User: Which surface of the target does this minibinder cover? The target is an ArpU family phage transcriptional regulator from Bacillota.

Target: MRLFEIDEYTLPPFDHVNWQKTKELVGVFLSAFKVNRERVGMSVYPNLTQDCTLVVSIDPIKEKWKEGILLSNYEENYMKTEQCFIHAFTAIMHPYRPEVTERRRRVFFYRYLYGLPVPLVSERINYQKNIIVDDSKMAMMQFALALDLLVLE

Starting binder: MKIESLEDLKEAMDRVGEENAEAVEKVAGEEAAEELAEKYRESREKIENAEDFKLYAQAGQMAVRRKYPALTFEDLQEPFELLEEVIDDIESQ

Structure prediction before any mutation:
């Protein structure tokens, strides 16, 4: 009986990743995620707690889905990208340093949802640029891997 | 804990496994905890050097957190502190 396989949770070295292609594919997903939220009247940005977890809230589309009420095409697309985003965002984590998990998620959120450049994120959260760069790479890799969007060289 | 030998690495893996199994028992019961402990024992046998420990112990910790998302930081404080101590010791050498 096995609870995990090591290769499911290990990450490739940074120099094995095709960053341009990976960011492109994740960018396409995030654009669809934002559009799908907007089409059903939701904010394009999900809410985070202060410790960088997603705020779980009641929404009428999720209630319809739970009750088996038929969803429109827009509502189905919303549910698909929401479930994918939650899965991938929660995969952003440091194994045993929760403050690094919080920082990686905040960096991912500012860099790739808000679209802020490294220097502005560095100033906003008061971490050196090299830390923002490393967090950006690790968070992108973890997020992309969870969606099967990670492209290797 | 100070790492001076392969046996120290294997003992550290055993302790990480025990700490995680204790936490898992609280949220998922004794059977889940025993399954986890067995998985750590299997991984322990694959450790041949410090890099293997860092690979398997971190992957194991990620697996626990992904499978049991109800576990809080406080529930996992012991294995987190142990991993930090051991990995910091390895990297200081």
């Amino acid at each position: 009986m096995r609870l995990f396989e090591i290769d499911e949770y290990t990450l490739p070295p940074f120099d094995h990743v095709n960053w341009q292609k990976t960011k492109e594919l994740v960018g396409v997903f995030l654009s669809a995620f934002k559009v799908n939220r907007e089409r059903v009247g939701m904010s394009v940005y999900p809410n985070l707690t202060q410790d960088c977890t997603l705020v779980v809230s009641i929404d009428p589309i999720k209630e319809k889905w739970k009750e088996g009420i038929l969803l429109s095409n827009y509502e189905e697309n919303y549910m698909k990208t929401e479930q994918c985003f939650i899965h991938a965002f929660t995969a952003i984590m440091h194994p045993y340093r929760p403050e690094v998990t919080e920082r990686r998620r905040r960096v991912f959120f500012y860099r790739y949802l808000y679209g802020l450049p490294v220097p502005l994120v560095s100033e906003r959260i008061n971490y050196q640029k090299n830390i923002i760069v490393d967090d950006s790479k690790m968070a992108m890799m973890q997020f992309a891997l969870a969606l099967d969007l990670l492209v290797l060289e | 804990m100070k790492i001076e030998s392969l046996e120290d690495l294997k003992e550290a893996m055993d302790r990480v496994g025990e700490e995680n199994a204790e936490a898992v028992e609280k949220v998922a019961g004794e059977e889940a905890a025993e399954e986890l402990a067995e998985k750590y024992r299997e991984s322990r046998e694959k450790i041949e050097n410090a890099e293997d420990f860092k690979l398997y112990a971190q992957a194991g910790q990620m697996a626990v957190r992904r499978k049991y998302p109800a576990l809080t930081f406080e529930d996992l404080q012991e294995p987190f502190e142990l991993l930090e101590e051991v990995i910091d010791d390895i990297e200081s050498q």

Reply: It covers the target's N-terminal stretch, around Phe4 and Tyr9, and a region running from the helix bearing His87 into the loop from Met93 to Arg97. The binder faces these with its second, third and fourth helices. Every structure and binding outcome here comes from computation, not experiment. Each step makes substitutions in the binder and is compared with the parent, the best design so far.

User: Good or bad for binding: glutamate 84 to alanine with aspartate 88 to glutamate?

Reply: Bad, by prediction. Both acids sit on the fourth helix and form salt bridges with the target's Arg97. Glu88 keeps its bridge, while Ala84 retains only contact with the target's Tyr96. The lost charge pairing is a plausible cause, though the substitutions are not separated.

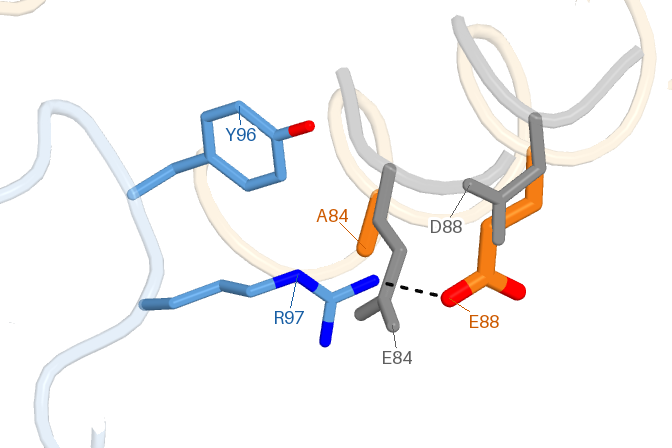
Glutamate 84 to alanine and aspartate 88 to glutamate by the target's Tyr96 and Arg97, with old side chains gray, new ones orange and target residues blue. In every panel, a dashed line is a polar contact in that particular model; the text goes by what most predictions agree on, which may be fewer bonds.

User: Is leucine 83 to asparagine worth synthesizing, judging by its predicted affinity?

Reply: No, it is predicted to bind far worse. Leu83, on the fourth helix, rests against the target's Tyr96, and the variant has no reliable docked arrangement. A polar amide presumably cannot replace leucine's greasy surface beside that ring.

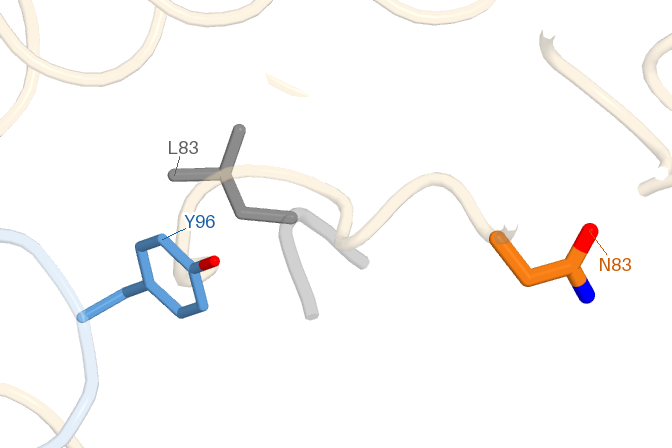
Leucine 83 to asparagine, overlaid on the parent's pose, near the target's Tyr96.

User: Does arginine 65 to aspartate with tyrosine 68 to arginine cost affinity?

Reply: Yes, the predicted loss is large. Arg65, on the third helix, touches the target's Met93 and hydrogen-bonds to the backbone of His94 and Pro95. Tyr68, in the following loop, only grazes the target's Leu3. The variant cannot be placed with confidence. Aspartate may be too short and unable to donate those bonds, but either substitution could be responsible.

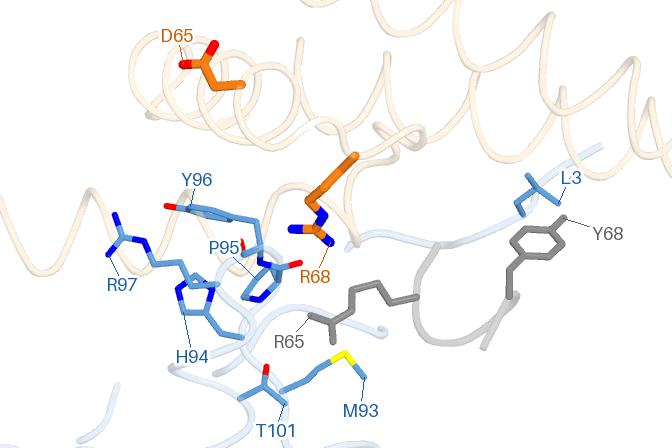
Arginine 65 to aspartate and tyrosine 68 to arginine, overlaid on the parent's pose, with the target's Leu3 and Met93 through Arg97.

User: What happens to binding with arginine 65 to glutamine?

Reply: It is predicted to go up, and this variant becomes the parent. Gln65 keeps the target's Met93 contact and Pro95 backbone bond, giving up the bond to His94. Elsewhere, the binder's Tyr40 and Phe73 reach the target's Phe4 and Thr101 respectively, while its Lys39 loses a salt bridge to Glu5. A compact, neutral hydrogen-bond donor may fit this loop better.

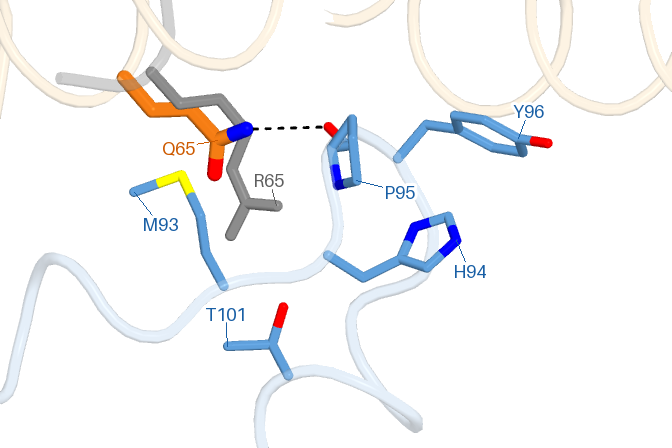
Arginine 65 to glutamine beside the target's Met93, His94 and Pro95.

User: Is glutamate 38 to serine with alanine 59 to glycine good or bad?

Reply: Neither, in the prediction, so the parent stays. Position 38, on the second helix, has no lasting target contact either way. On the third helix, Ala59 touches the target's Ile6, whereas Gly59 just brushes Tyr9. That methyl group appears dispensable in this pairing.

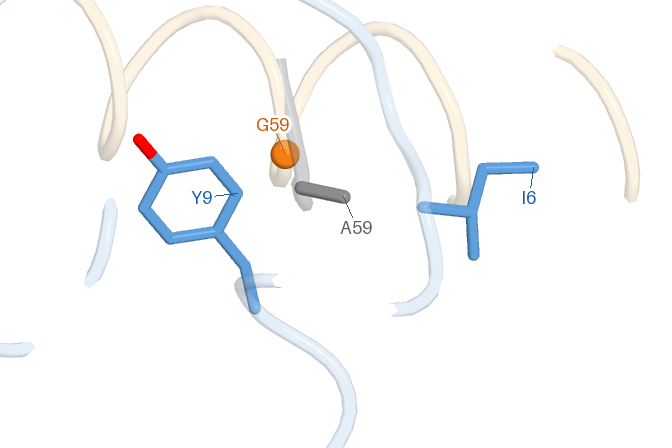
Alanine 59 to glycine near the target's Ile6 and Tyr9.

User: Would glutamate 84 to isoleucine with isoleucine 87 to tyrosine be worth making?

Reply: No, it is expected to bind more weakly. Ile84 touches the target's Tyr96 and Arg97 but cannot form a salt bridge. Tyr87, a turn along the fourth helix, still meets Tyr96, while the binder's Gln58 loses that ring. Both the missing charge and the added bulk could contribute.

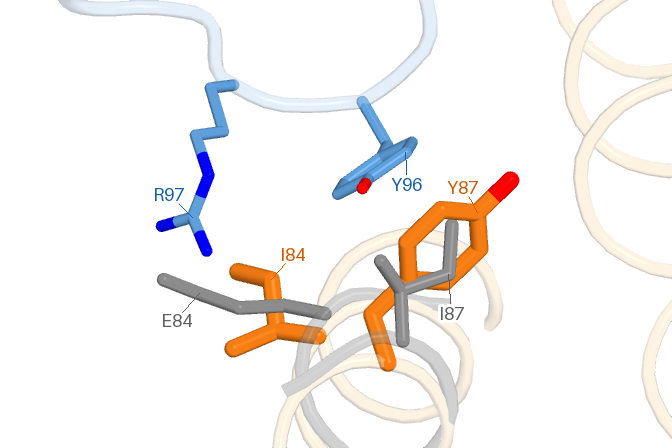
Glutamate 84 to isoleucine and isoleucine 87 to tyrosine against the target's Tyr96 and Arg97.

User: Does glutamine 58 to alanine lose affinity?

Reply: No, predicted affinity is about the same, and the parent is retained. Gln58, on the third helix, lies against the target's Pro95 and Tyr96, while alanine reaches only Pro95. Its Tyr96 contact therefore seems to add little.

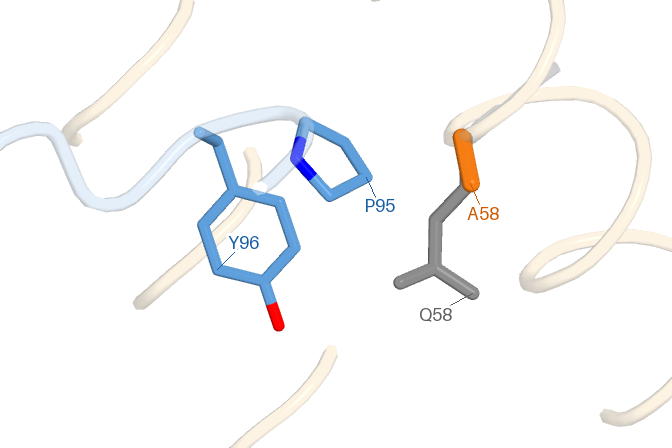
Glutamine 58 to alanine beside the target's Pro95 and Tyr96.

User: How does binding respond to glutamine 61 to tryptophan with phenylalanine 73 to histidine?

Reply: It is predicted to fall sharply, with no dependable model of the complex. In the parent, third-helix Gln61 touches the target's Pro95, and the loop residue Phe73 lies against the target's Pro98, Thr101 and Glu102. Tryptophan might crowd the former site, or the more polar histidine might weaken the latter.

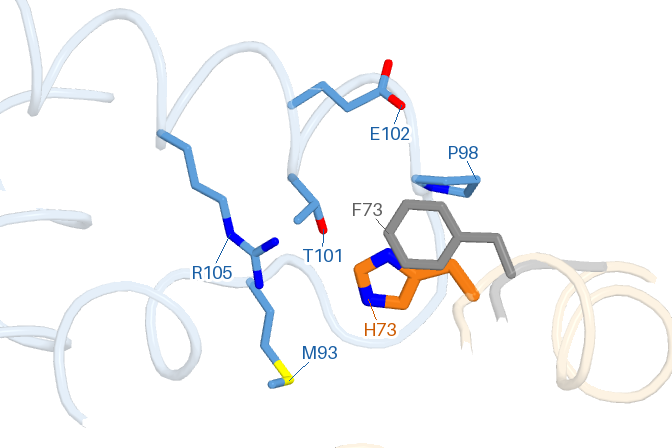
Phenylalanine 73 to histidine, overlaid on the parent's pose, near the target's Pro98, Thr101 and Glu102.

User: Good or bad: phenylalanine 80 to tyrosine with isoleucine 87 to phenylalanine?

Reply: Very bad, as modelled. On the fourth helix, Tyr80 keeps the target's Tyr96 and Pro98 and adds Pro95, while Phe87 stays against Tyr96. However, the binder's Gln58 loses Tyr96, and Gln65 loses its Pro95 backbone bond. The larger side chains may unseat the target's loop.

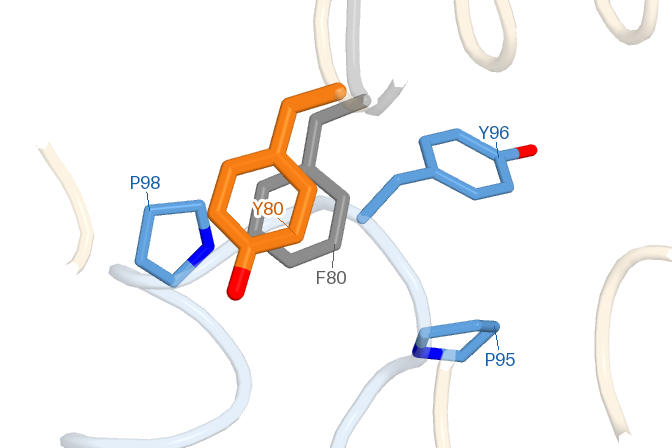
Phenylalanine 80 to tyrosine with the target's Pro95, Tyr96 and Pro98.

User: Is phenylalanine 80 to tyrosine worth synthesizing on its own?

Reply: No, it is predicted to bind worse, despite again adding the target's Pro95 to its Tyr96 and Pro98 contacts. The hydroxyl may be poorly accommodated in this largely nonpolar spot. The drop is smaller than in the previous step, suggesting that Phe87 does additional harm there.

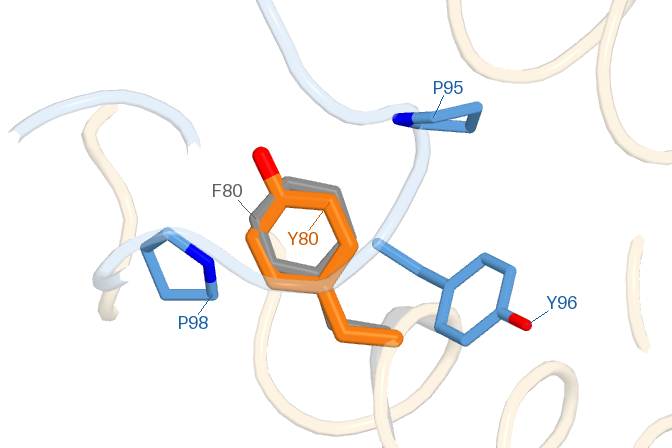
Phenylalanine 80 to tyrosine alone, by the target's Pro95, Tyr96 and Pro98.

User: Is affinity lost with glutamine 65 to tryptophan and arginine 66 to asparagine?

Reply: Yes, a large loss is expected. Trp65 touches the target's Met93 and Thr101 but lacks the Pro95 backbone bond. Its third-helix neighbor Arg66 lies along the target's Tyr9, Ala91 and Met93 and hydrogen-bonds to His87 and Thr90, whereas the shorter Asn66 keeps only Tyr9. Both positions lose polar anchoring, so the blame cannot be divided.

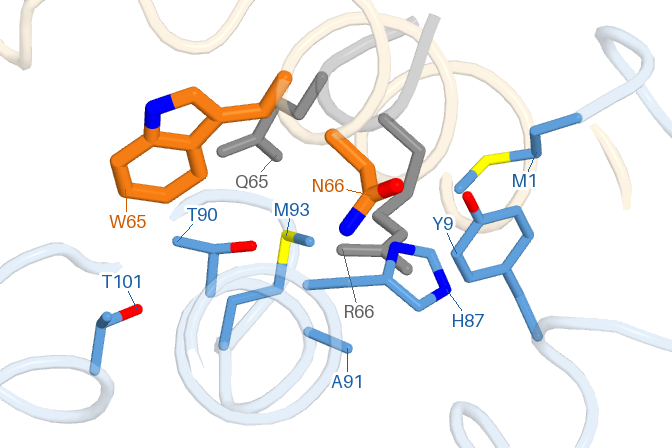
Glutamine 65 to tryptophan and arginine 66 to asparagine amid the target's Tyr9, His87, Thr90, Met93 and Thr101.

User: What do threonine 72 to serine and isoleucine 87 to valine do to binding?

Reply: It is expected to rise, and both substitutions enter the parent. Loop position 72 has no persistent target contact before or after, and Val87 keeps the target's Tyr96. The binder's Lys39 regains its salt bridge with the target's Glu5, although the binder's Glu42 also nears that like charge, and contacts around the target's Phe4, Ile6 and Tyr9 reshuffle. Smaller valine may seat better, but the contacts do not clearly explain the gain or credit either substitution.

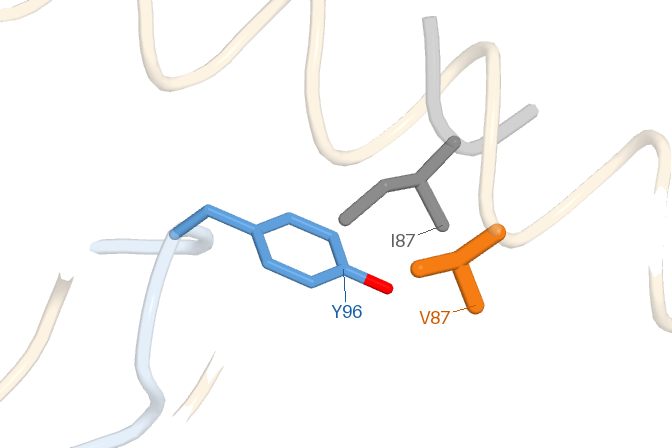
Isoleucine 87 to valine against the target's Tyr96.

User: Is glutamine 58 to lysine good or bad for binding?

Reply: Bad, the prediction says. Lysine keeps the target's Pro95 and Tyr96 contacts. Farther away, the binder gains some contacts but loses those from its Leu36 to Phe4 and its Lys39 to Glu5. Since alanine is tolerated here, the positive charge or extra length may be the problem; the local contacts do not settle it.

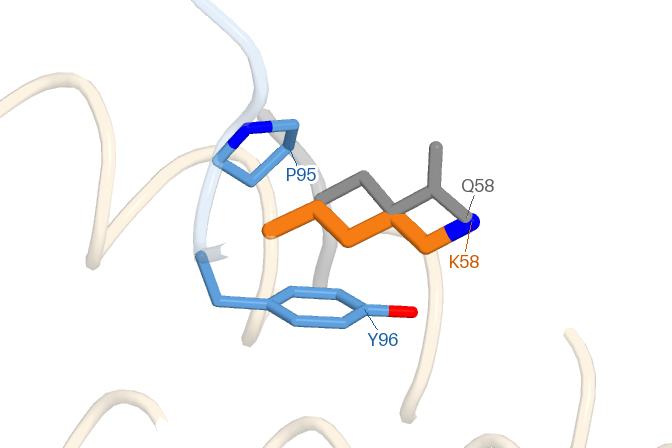
Glutamine 58 to lysine beside the target's Pro95 and Tyr96.

User: Should I synthesize glutamine 58 to phenylalanine with phenylalanine 80 to proline?

Reply: No, its computed binding is far weaker, and no trustworthy arrangement on the target emerges. In the parent, these residues contact the target's loop from Pro95 to Pro98. Proline removes an aromatic ring and may distort the fourth helix, while Phe58 could add crowding.

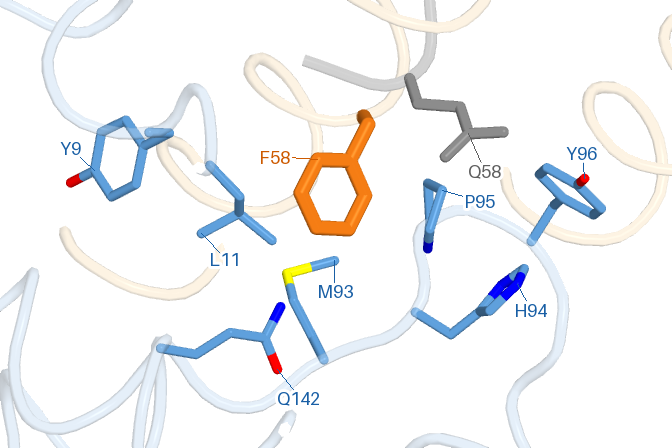
Glutamine 58 to phenylalanine near the target's Met93, His94, Pro95 and Tyr96.

User: Does glutamine 65 to tyrosine give up affinity?

Reply: Yes, a great deal in the prediction. Tyr65 still touches the target's Met93 but loses the Pro95 backbone bond. The binder's Arg66 also loses Met93 and its bond to the His87 backbone. The ring seemingly disturbs its neighbor, and new contacts from the binder's Phe73 and Phe80 do not compensate.

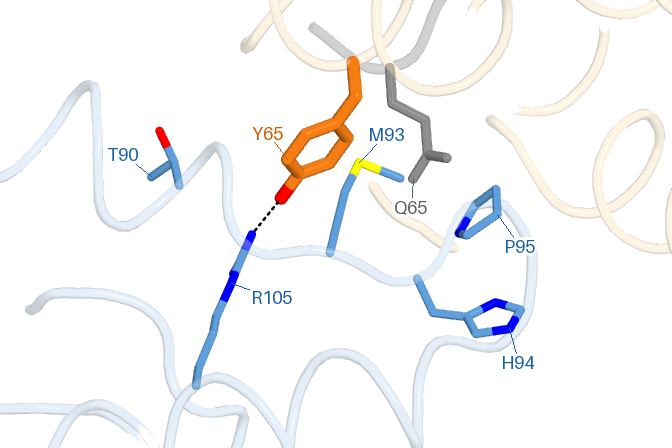
Glutamine 65 to tyrosine among the target's Thr90, Met93, His94 and Pro95.

User: What happens with alanine 59 to serine and glutamine 65 to arginine?

Reply: Predicted binding drops steeply. Ser59 trades alanine's nonpolar contacts with the target's Tyr9 and Thr10 for an Ile6 contact and a hydrogen bond to Thr10. Arg65 keeps the target's Met93 but bonds to the backbone of His94 instead of Pro95, and the binder's Lys39 loses its salt bridge. The result fits the earlier preference for glutamine, though serine may contribute.

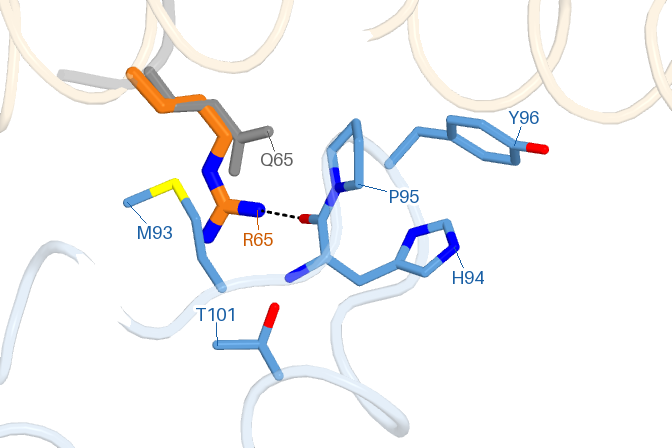
Glutamine 65 to arginine beside the target's Met93, His94 and Pro95.

User: Which design is best overall, and what does this target want?

Reply: The best carries arginine 65 to glutamine, threonine 72 to serine and isoleucine 87 to valine. It has a confidently modelled interface and is predicted to bind far better than the start.

Final binder: MKIESLEDLKEAMDRVGEENAEAVEKVAGEEAAEELAEKYRESREKIENAEDFKLYAQAGQMAVQRKYPALSFEDLQEPFELLEEVVDDIESQ

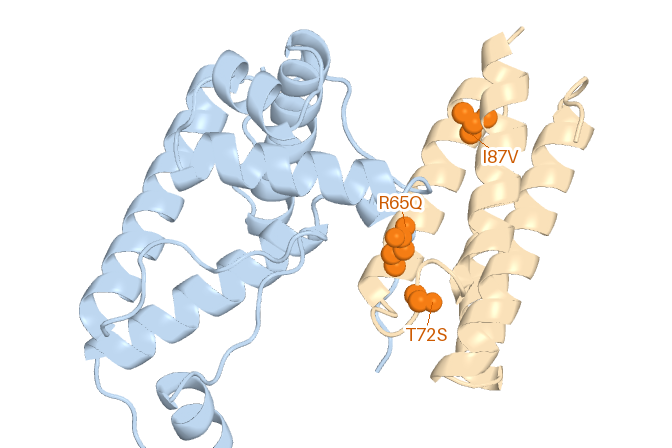
The whole final complex, with the target pale blue, the binder pale orange and side chains that differ from the start as orange spheres.

The predictions favor a snug nonpolar surface around the target's Tyr96 and Pro98, made from the binder's Phe73, Phe80, Leu83 and a small branched residue such as Val87. They favor acids at binder positions 84 and 88 facing the target's Arg97, glutamine at 65 bonding to the Pro95 backbone, and arginine at 66 reaching His87 and Thr90. The evidence is most direct for positions 65, 80 and 83, which are each substituted alone.

They disfavor tyrosine at 65 or 80, asparagine at 83 and lysine at 58, where alanine is tolerated. Aromatic rings at 87 and removal of the acid at 84 also look unfavorable, though only in combinations. Across this surface, preserving close fit and polar anchors appears to matter more than adding bulk.